# Reading a nanobody interface, mutation by mutation

Our starting design is a nanobody of 116 residues, modelled against an AA1-like domain-containing protein from Venturia.

The target, possibly one domain of the full protein: MVSFTTLFATVAATASIVAASPFTRPDPPTTSACGGSNDEVLKITDFFSRKYDGINIATLGFNISATNGGELNFRCAPYDPAIDATAAQFEDKRVYFCAKDSSFSFSFENAANQLYLWQTIVTDTNILVGNGTIPNYCHAGGSSQTDMVCQQVADVNITMVQSA

The starting nanobody: EVQLVESGGGLVQAGGSLRLSCAASGSIFSNNIMGWYRQAPGKQRVVVASIITDTRTAYSNSVKGRFTISRDNAKNTVYLQMNSLKPEDTAVYYCWLYGVRLELYWGQGTQVTVSS

Predicted complex (target, then binder):
């Protein structure tokens, strides 16, 4: 019988200059002729979730990247600041930061495959919000009879709008 | 369903302080984004401050350095400490909260009046 040893890299806490957010708000969108503005559009790729029991998400992650000339490109996973760690058990009734000190927060509704996003800017009270359905396909994960891995099958664009 | 109840408003002289409280009940989660906005007579509603967790806050330029937002997750309560109050701060102050599916909840408001 092979014993599994879980190795987690321990990152030593260091005092550091305020880390740049993986995303800073680009220049404000211009107003259109109809009185609207061009909103920020984010691309979601490489969504992955694992359901050891075939039902409940244990872990998930996805990539957020800017469109239309932005430089944002980072991996989002459910960071919980209350425990200063990635959540050991994902809950779809919870809001998570995408990473420590991230300007992005999210929730994910497993039953609907619906992603909800918040983006905050440190110097600005405006909150950008958006949501979208993540099409994915689930297949056997291999660790047990019930283990499932679900992977994104199409890129998703989420329009982020200013919260009124 | 979430319910929000604001309190702590009143009449205060310019330069004074008030502390607003907003108690949240119902289906509440510890990382929900909450905040305050205000509406002065005859004016549009504007955001004053927001809080995601006890370490991530933002303020409008008109209140930076004078107002402090804070959160007590054990009590499901958000606070707005308002110092160095000015007559321009006179408004109805509303607490708001985002639910996990982007639902926006707000309360009935609390009146703050700052006399010169």
């Amino acid at each position: 019988m092979v014993s599994f040893t879980t190795l987690f890299a321990t990152v030593a806490a260091t005092a550091s200059i305020v880390a740049a957010s993986p995303f800073t708000r680009p220049d404000p969108p211009t107003t259109s002729a109809c009185g609207g503005s061009n909103d920020e559009v984010l691309k979601i790729t490489d969504f992955f979730s694992r359901k050891y029991d075939g039902i409940n998400i244990a872990t998930l992650g996805f990539n957020i990247s800017a469109t239309n000339g932005g430089e944002l490109n980072f991996r989002c996973a459910p960071y919980d600041p209350a425990i200063d760690a990635t959540a050991a058990q994902f809950e779809d009734k919870r809001v998570y930061f995408c990473a420590k000190d991230s300007s992005f927060s999210f929730s994910f509704e497993n039953a609907a495959n619906q992603l909800y996003l918040w983006q905050t800017i440190v110097t600005d009270t405006n909150i950008l919000v958006g949501n979208g359905t993540i099409p994915n396909y689930c297949h056997a994960g291999g660790s047990s009879q019930t283990d499932m891995v679900c992977q994104q099958v199409a890129d998703v664009n989420i329009t982020m709008v200013q919260s009124a | 369903e979430v319910q929000l109840v604001e309190s702590g408003g009143g009449l205060v002289q310019a330069g004074g302080s008030l502390r607003l409280s907003c108690a949240a009940s119902g289906s509440i989660f510890s990382n929900n984004i909450m905040g305050w906005y205000r509406q002065a007579p005859g004016k549009q509603r504007v955001v004053v401050a927001s809080i995601i967790t006890d370490t991530r806050t933002a303020y409008s330029n008109s209140v930076k350095g004078r107002f402090t937002i804070s959160r007590d997750n054990a009590k499901n309560t958000v606070y707005l400490q308002m110092n160095s109050l000015k007559p321009e701060d006179t408004a109805v102050y509303y607490c708001w909260l985002y639910g996990v599916r982007l639902e926006l909840y707000w309360g009935q408001g609390t009146q703050v009046t700052v006399s010169s």

Numbering runs sequentially along each chain, with no antibody scheme applied. The nanobody's CDR3 lies across the target's strands, meeting Y116, W118 and V129 and forming a salt bridge with E109. CDR2 reaches target loops around F97, S102 and T125, while CDR1 sits near the target's K93 and V95, and also meets W118 and I127.

Nothing here is measured in a lab: the structures are predictions, and each effect is judged by how the predicting model scores the interface. In each round we mutate the best design so far, the parent sequence, and compare the two.

## Round 1: T53->E

We begin in CDR2, where T53 rests against the target's F97. With glutamate there, the modelled interaction gets weaker.

E53 finds a salt bridge with the target's R94 and touches P81, but it leaves F97, and the nanobody moves. Binder residues I52, A58 and V100 lose their respective contacts with the target's T120, T125 and R94. The new charge pair probably cannot repay that lost packing, so we keep threonine.

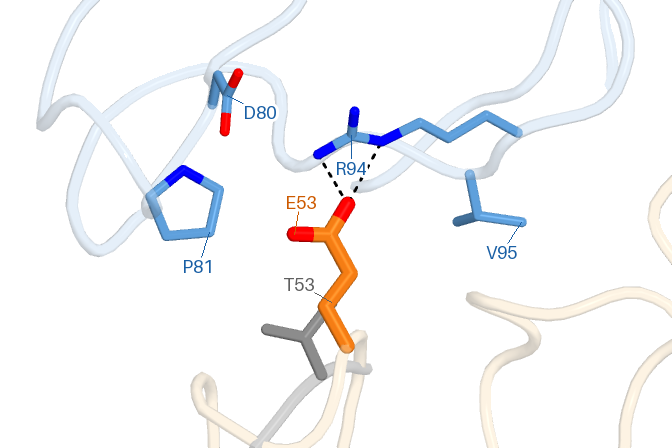
T53->E near the target's P81 and R94, with the old binder laid onto the new pose, the old side chain gray, the new one orange and target residues blue. Dashes in these pictures mark polar contacts in a single prediction; some don't hold up in repeat predictions, and the text doesn't count them.

## Round 2: R101->N

In CDR3, R101 lies along the target's Y116 and makes the salt bridge with E109. Asparagine is far inferior by the score.

The model can no longer place the nanobody with confidence, so we have no new contacts to read. A short, neutral side chain presumably loses both the charge pairing and the reach along the aromatic ring.

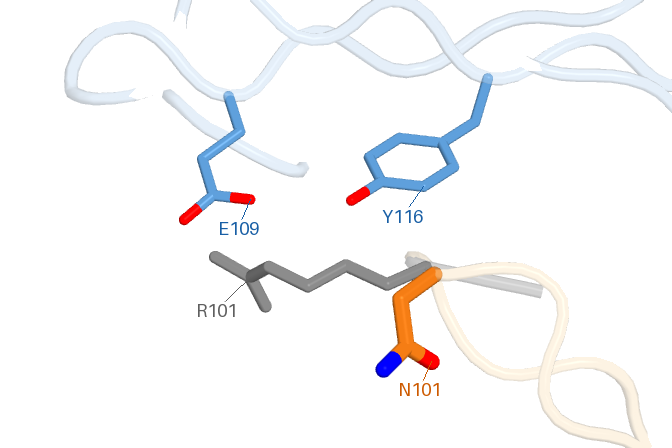
R101->N beside the target's E109 and Y116.

## Round 3: G99->F

G99, also in CDR3, only grazes the target's W118. Put phenylalanine here and the modelled interaction becomes much weaker.

Again no dependable binding arrangement emerges. There may be no room for a ring, or the loop may need a backbone shape that glycine adopts most easily.

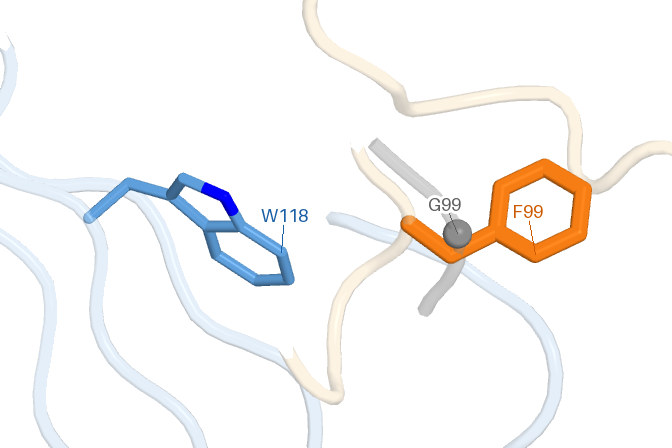
G99->F near the target's W118, with the variant laid onto the earlier design's pose.

## Round 4: Y98->K

Next door, Y98 presses against the target's W118 and V129 and hydrogen-bonds to S163. The lysine variant is inferior by the score, and by a wide margin.

Its placement is too uncertain to interpret. Still, we have traded a broad ring for a flexible, charged chain on a hydrophobic patch, which is a likely source of trouble.

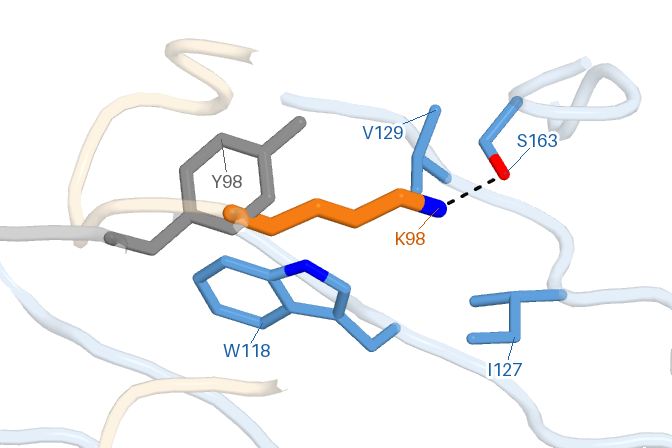
Y98->K with the target's W118, I127, V129 and S163.

## Round 5: S50->V

Back in CDR2, S50 makes only glancing contact with the target's T125. With valine, the modelled interaction gets stronger.

V50 settles against both T125 and I127 of the target. The nanobody adjusts its position, and its framework residue W106 picks up the target's R25. Valine's methyl groups probably fill a partly nonpolar space that serine leaves open. We carry S50->V forward in the parent sequence.

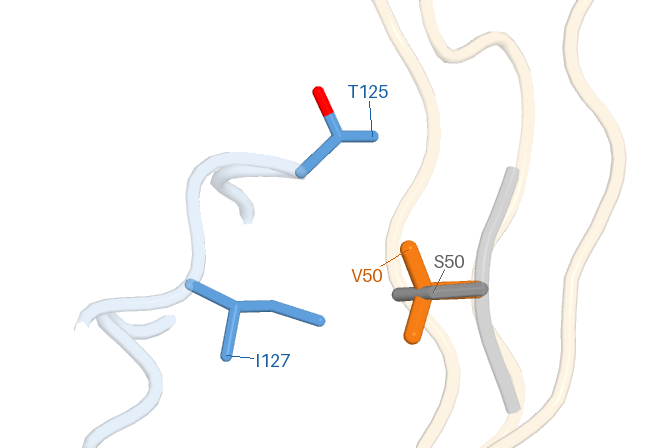
S50->V beside the target's T125 and I127, with the old binder laid onto the new pose.

## Round 6: L104->P

L104, late in CDR3, has no consistent partner on the target. Proline here leaves the modelled interaction far weaker.

P104 has no regular partner either, but the nanobody shifts and its F29 loses the target's K93. Proline restricts the backbone and removes an amide hydrogen, so it may distort the loop that presents the neighboring contact residues. We keep leucine.

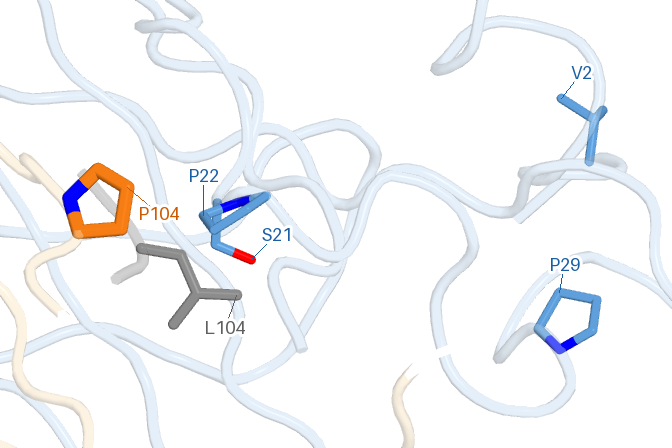
L104->P with the target's V2, S21, P22 and P29.

## Round 7: D54->E

D54 in CDR2 also makes no lasting contact with the target, and this mutation lengthens it by a methylene while keeping the charge. The result is superior by the score.

E54 stays clear of the target too. The docking changes, and the binder's N31 gains contact with the target's F97. The effect may be indirect, but the contacts at position 54 do not explain it. The parent sequence now carries S50->V/D54->E.

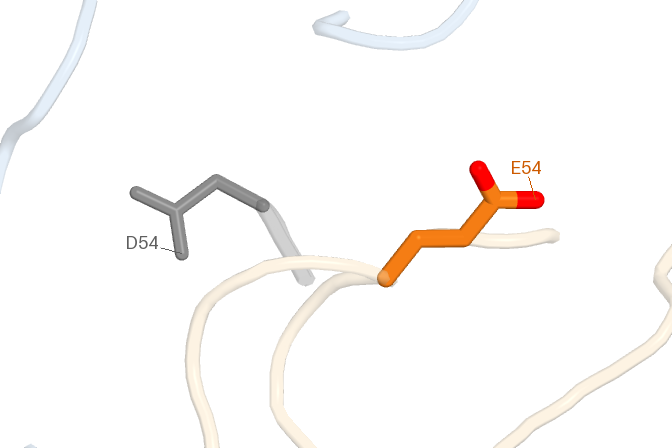
D54->E, with the old binder laid onto the new pose and no target residue close enough to draw.

## Round 8: R56->S

In this parent sequence, R56 of CDR2 hydrogen-bonds to the backbone of the target's S102 and to T120. Shorten it to serine, and the modelled interaction weakens sharply.

S56 merely brushes the target's V122, and as the nanobody moves, its A58 comes away from the target's T125. Serine can donate a hydrogen bond, but it is probably too short to reach arginine's partners.

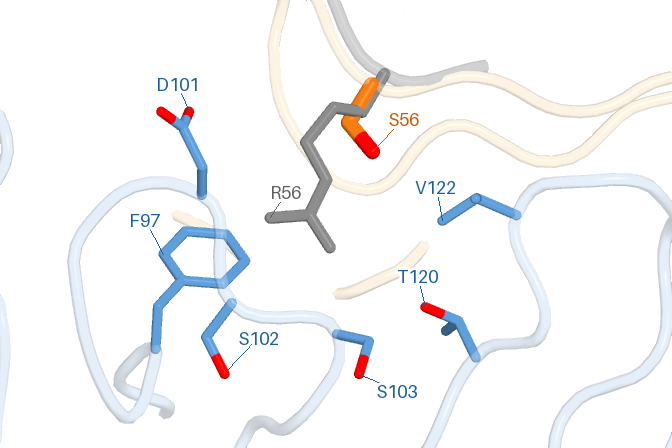
R56->S among the target's F97, S102, T120 and V122.

## Round 9: R101->L

We return to R101, paired with the target's E109 and lying against Y116. By the score, leucine is inferior.

L101 touches both of those residues but cannot form the salt bridge. In the altered docking, the binder's L102, L104 and W106 gain the target's N131, F23 and P22, respectively, while the N31 contact with target F97 and the R56 bond to target T120 disappear. Taken with asparagine, this suggests that packing does part of the job here and that the positive charge adds something more. Arginine stays.

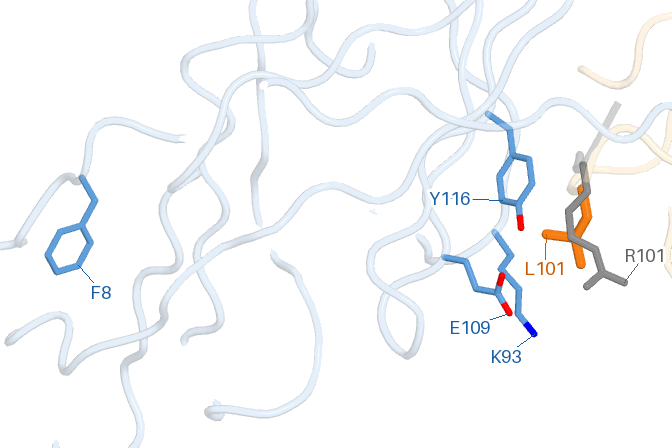
R101->L with the target's K93, E109 and Y116.

## Round 10: R56->M

Now we give methionine the place of R56, with its hydrogen bonds to the target's S102 backbone and T120. The modelled interaction is much weaker.

M56 lies against the target's F97 and D101, without either bond. The nanobody repositions: its V100 gains the target's V95, but N31 loses target F97 and A58 loses target T125. Since both a short polar residue and a long nonpolar one fall short, this site probably needs length and hydrogen-bond donors together.

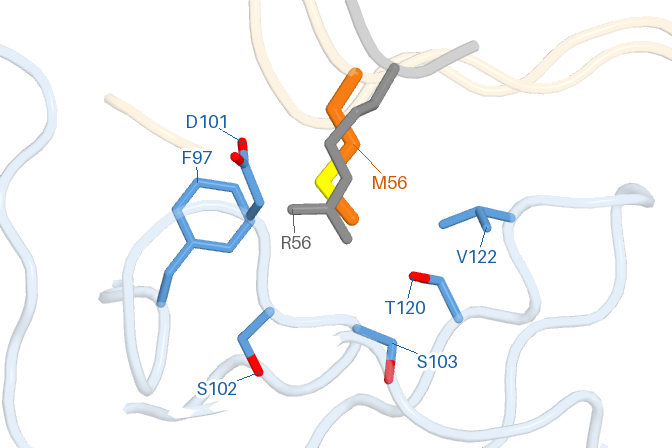
R56->M among the target's F97, D101, S102 and T120.

## Round 11: G99->V

Here valine replaces G99, which sits at the very edge of contact with the target's W118. The variant comes out far inferior by the score.

As with phenylalanine, the model finds no convincing placement. Even a modest branched side chain seems too much, which fits either a tight space or a need for glycine's backbone freedom.

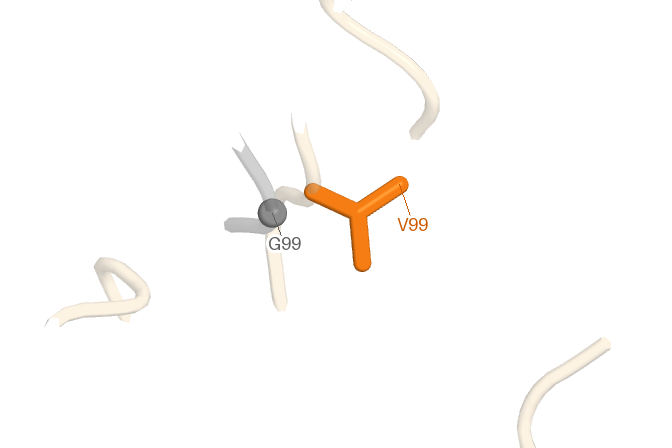
G99->V, with no target residue near enough to be drawn.

## Round 12: Y98->K

We revisit this mutation in the current parent sequence, where Y98 covers the target's W118, I127 and V129 and bonds to S163. Once more the modelled interaction gets far weaker.

This time we can read the contacts. K98 keeps a hydrogen bond to the target's S163 but gives up the hydrophobic packing, and the rearranged complex brings the binder's R101 close to the target's K93, positive against positive. The hydrogen bond alone is apparently not enough.

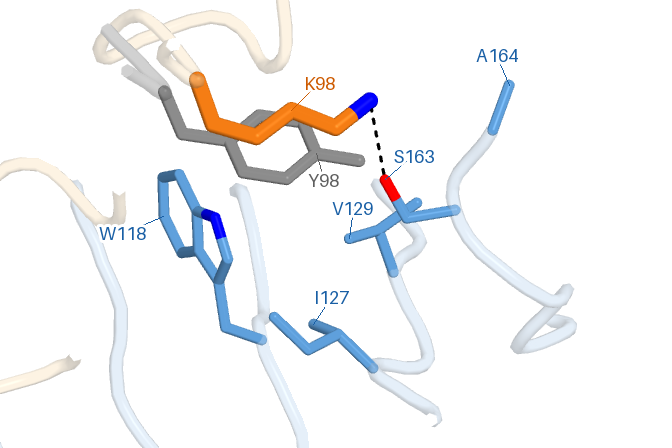
Y98->K near the target's W118, I127, V129, S163 and A164.

## Round 13: A58->L

A58 in CDR2 tucks against the target's T125. Enlarging it to leucine gives a design that is greatly inferior by the score.

L58 meets the target's V122 instead, and the nanobody is displaced. The likely reading is that alanine permits a close approach to this target loop and leucine is too bulky for it.

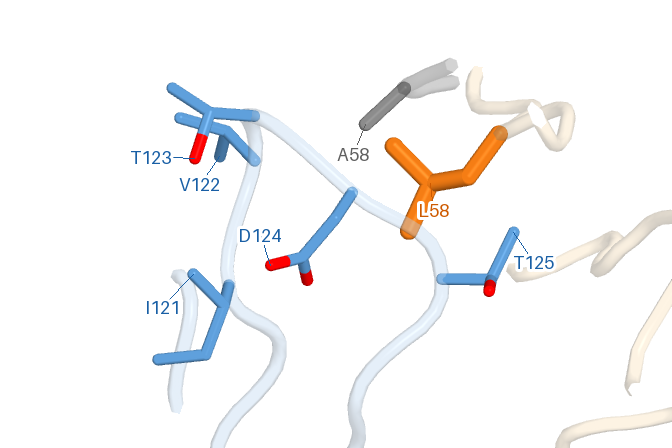
A58->L beside the target loop from I121 to T125.

## Round 14: Y59->S

The neighboring Y59 has only a faint contact with the target's T125. With serine, the modelled interaction is essentially unchanged.

S59 skims the same residue, although the docking moves. The ring seems to contribute little to this interface. With no gain, the parent sequence keeps tyrosine.

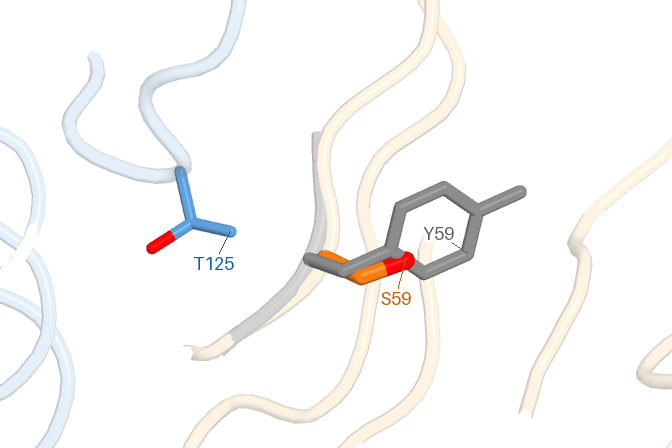
Y59->S near the target's T125, with the old binder laid onto the new pose.

## Round 15: Y98->F

This mutation removes just the hydroxyl from Y98, the residue that spans the target's W118, I127 and V129 and hydrogen-bonds to S163. The two designs are about level by the score.

F98 keeps the hydrophobic contacts and still touches the target's S163, without the bond. With some repositioning, the binder's V47 also reaches the target's A164. Compare lysine, which keeps the bond and loses the packing: the ring appears to be what counts. Tyrosine remains in the parent sequence.

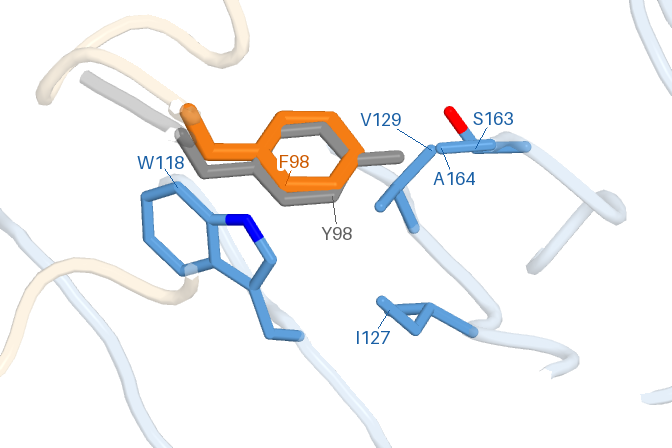
Y98->F with the target's W118, I127, V129 and S163.

## Round 16: L104->K

In the current parent sequence, L104 lightly brushes the target's F8. Lysine leaves the modelled interaction about where it was.

The nanobody resettles, and K104 hydrogen-bonds to the target's S163. The position is probably exposed enough to accept a charge, with solvent competing for the new bond. We do not carry the mutation forward.

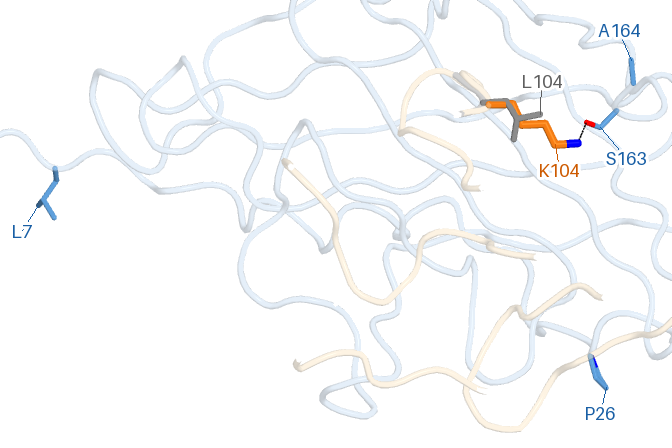
L104->K near the target's L7, P26, S163 and A164.

## Round 17: L104->W

Now tryptophan replaces L104 and its marginal contact with the target's F8. The modelled interaction gets weaker.

W104 lies against the target's F23 and A164, and after a change in docking the binder's V100 gains the target's V95. These added contacts do not explain the decline. Perhaps this position accepts flexible chains such as leucine and lysine more readily than a bulky ring or a backbone-constraining proline.

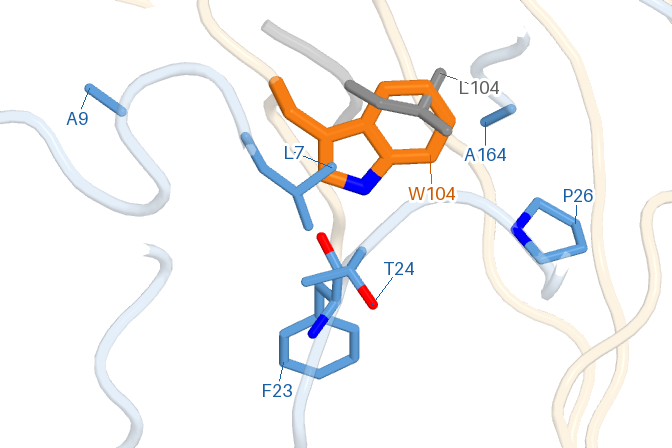
L104->W with the target's F23, T24, P26 and A164.

## What this target asks of a binder

The best design overall is S50->V/D54->E. It is far superior to the start by the score, and its interface is predicted with confidence.

Its sequence: EVQLVESGGGLVQAGGSLRLSCAASGSIFSNNIMGWYRQAPGKQRVVVAVIITETRTAYSNSVKGRFTISRDNAKNTVYLQMNSLKPEDTAVYYCWLYGVRLELYWGQGTQVTVSS

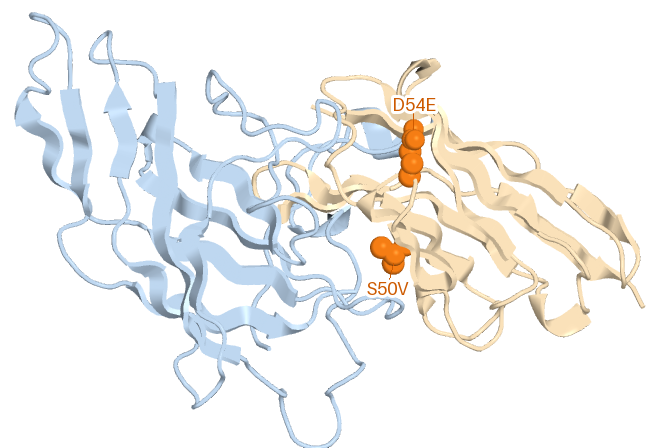
The whole final complex, with the target pale blue, the binder pale orange and the side chains that differ from the start as orange spheres.

The predictions favor a binder that covers the hydrophobic surface around the target's W118, I127 and V129. An aromatic ring at binder position 98 does this, with or without its hydroxyl. The binder's I33, W96 and L102 share that surface, though they are untested here. Valine at position 50 extends the coverage to the target's T125.

Around that patch, the model prefers arginine at binder position 101, for the target's E109 and Y116, and at position 56, for the S102 backbone and T120. It also favors keeping the binder's G99, A58 and T53, and glutamate over aspartate at 54, for reasons that remain unclear. Binder position 59 tolerates serine, and 104 tolerates lysine.

The predictions argue against bulk at binder positions 58 and 99, lysine at 98, the loss of either arginine, and proline or tryptophan at 104. And as glutamate at 53 suggests, a new salt bridge is a poor trade when existing packing is lost to make it.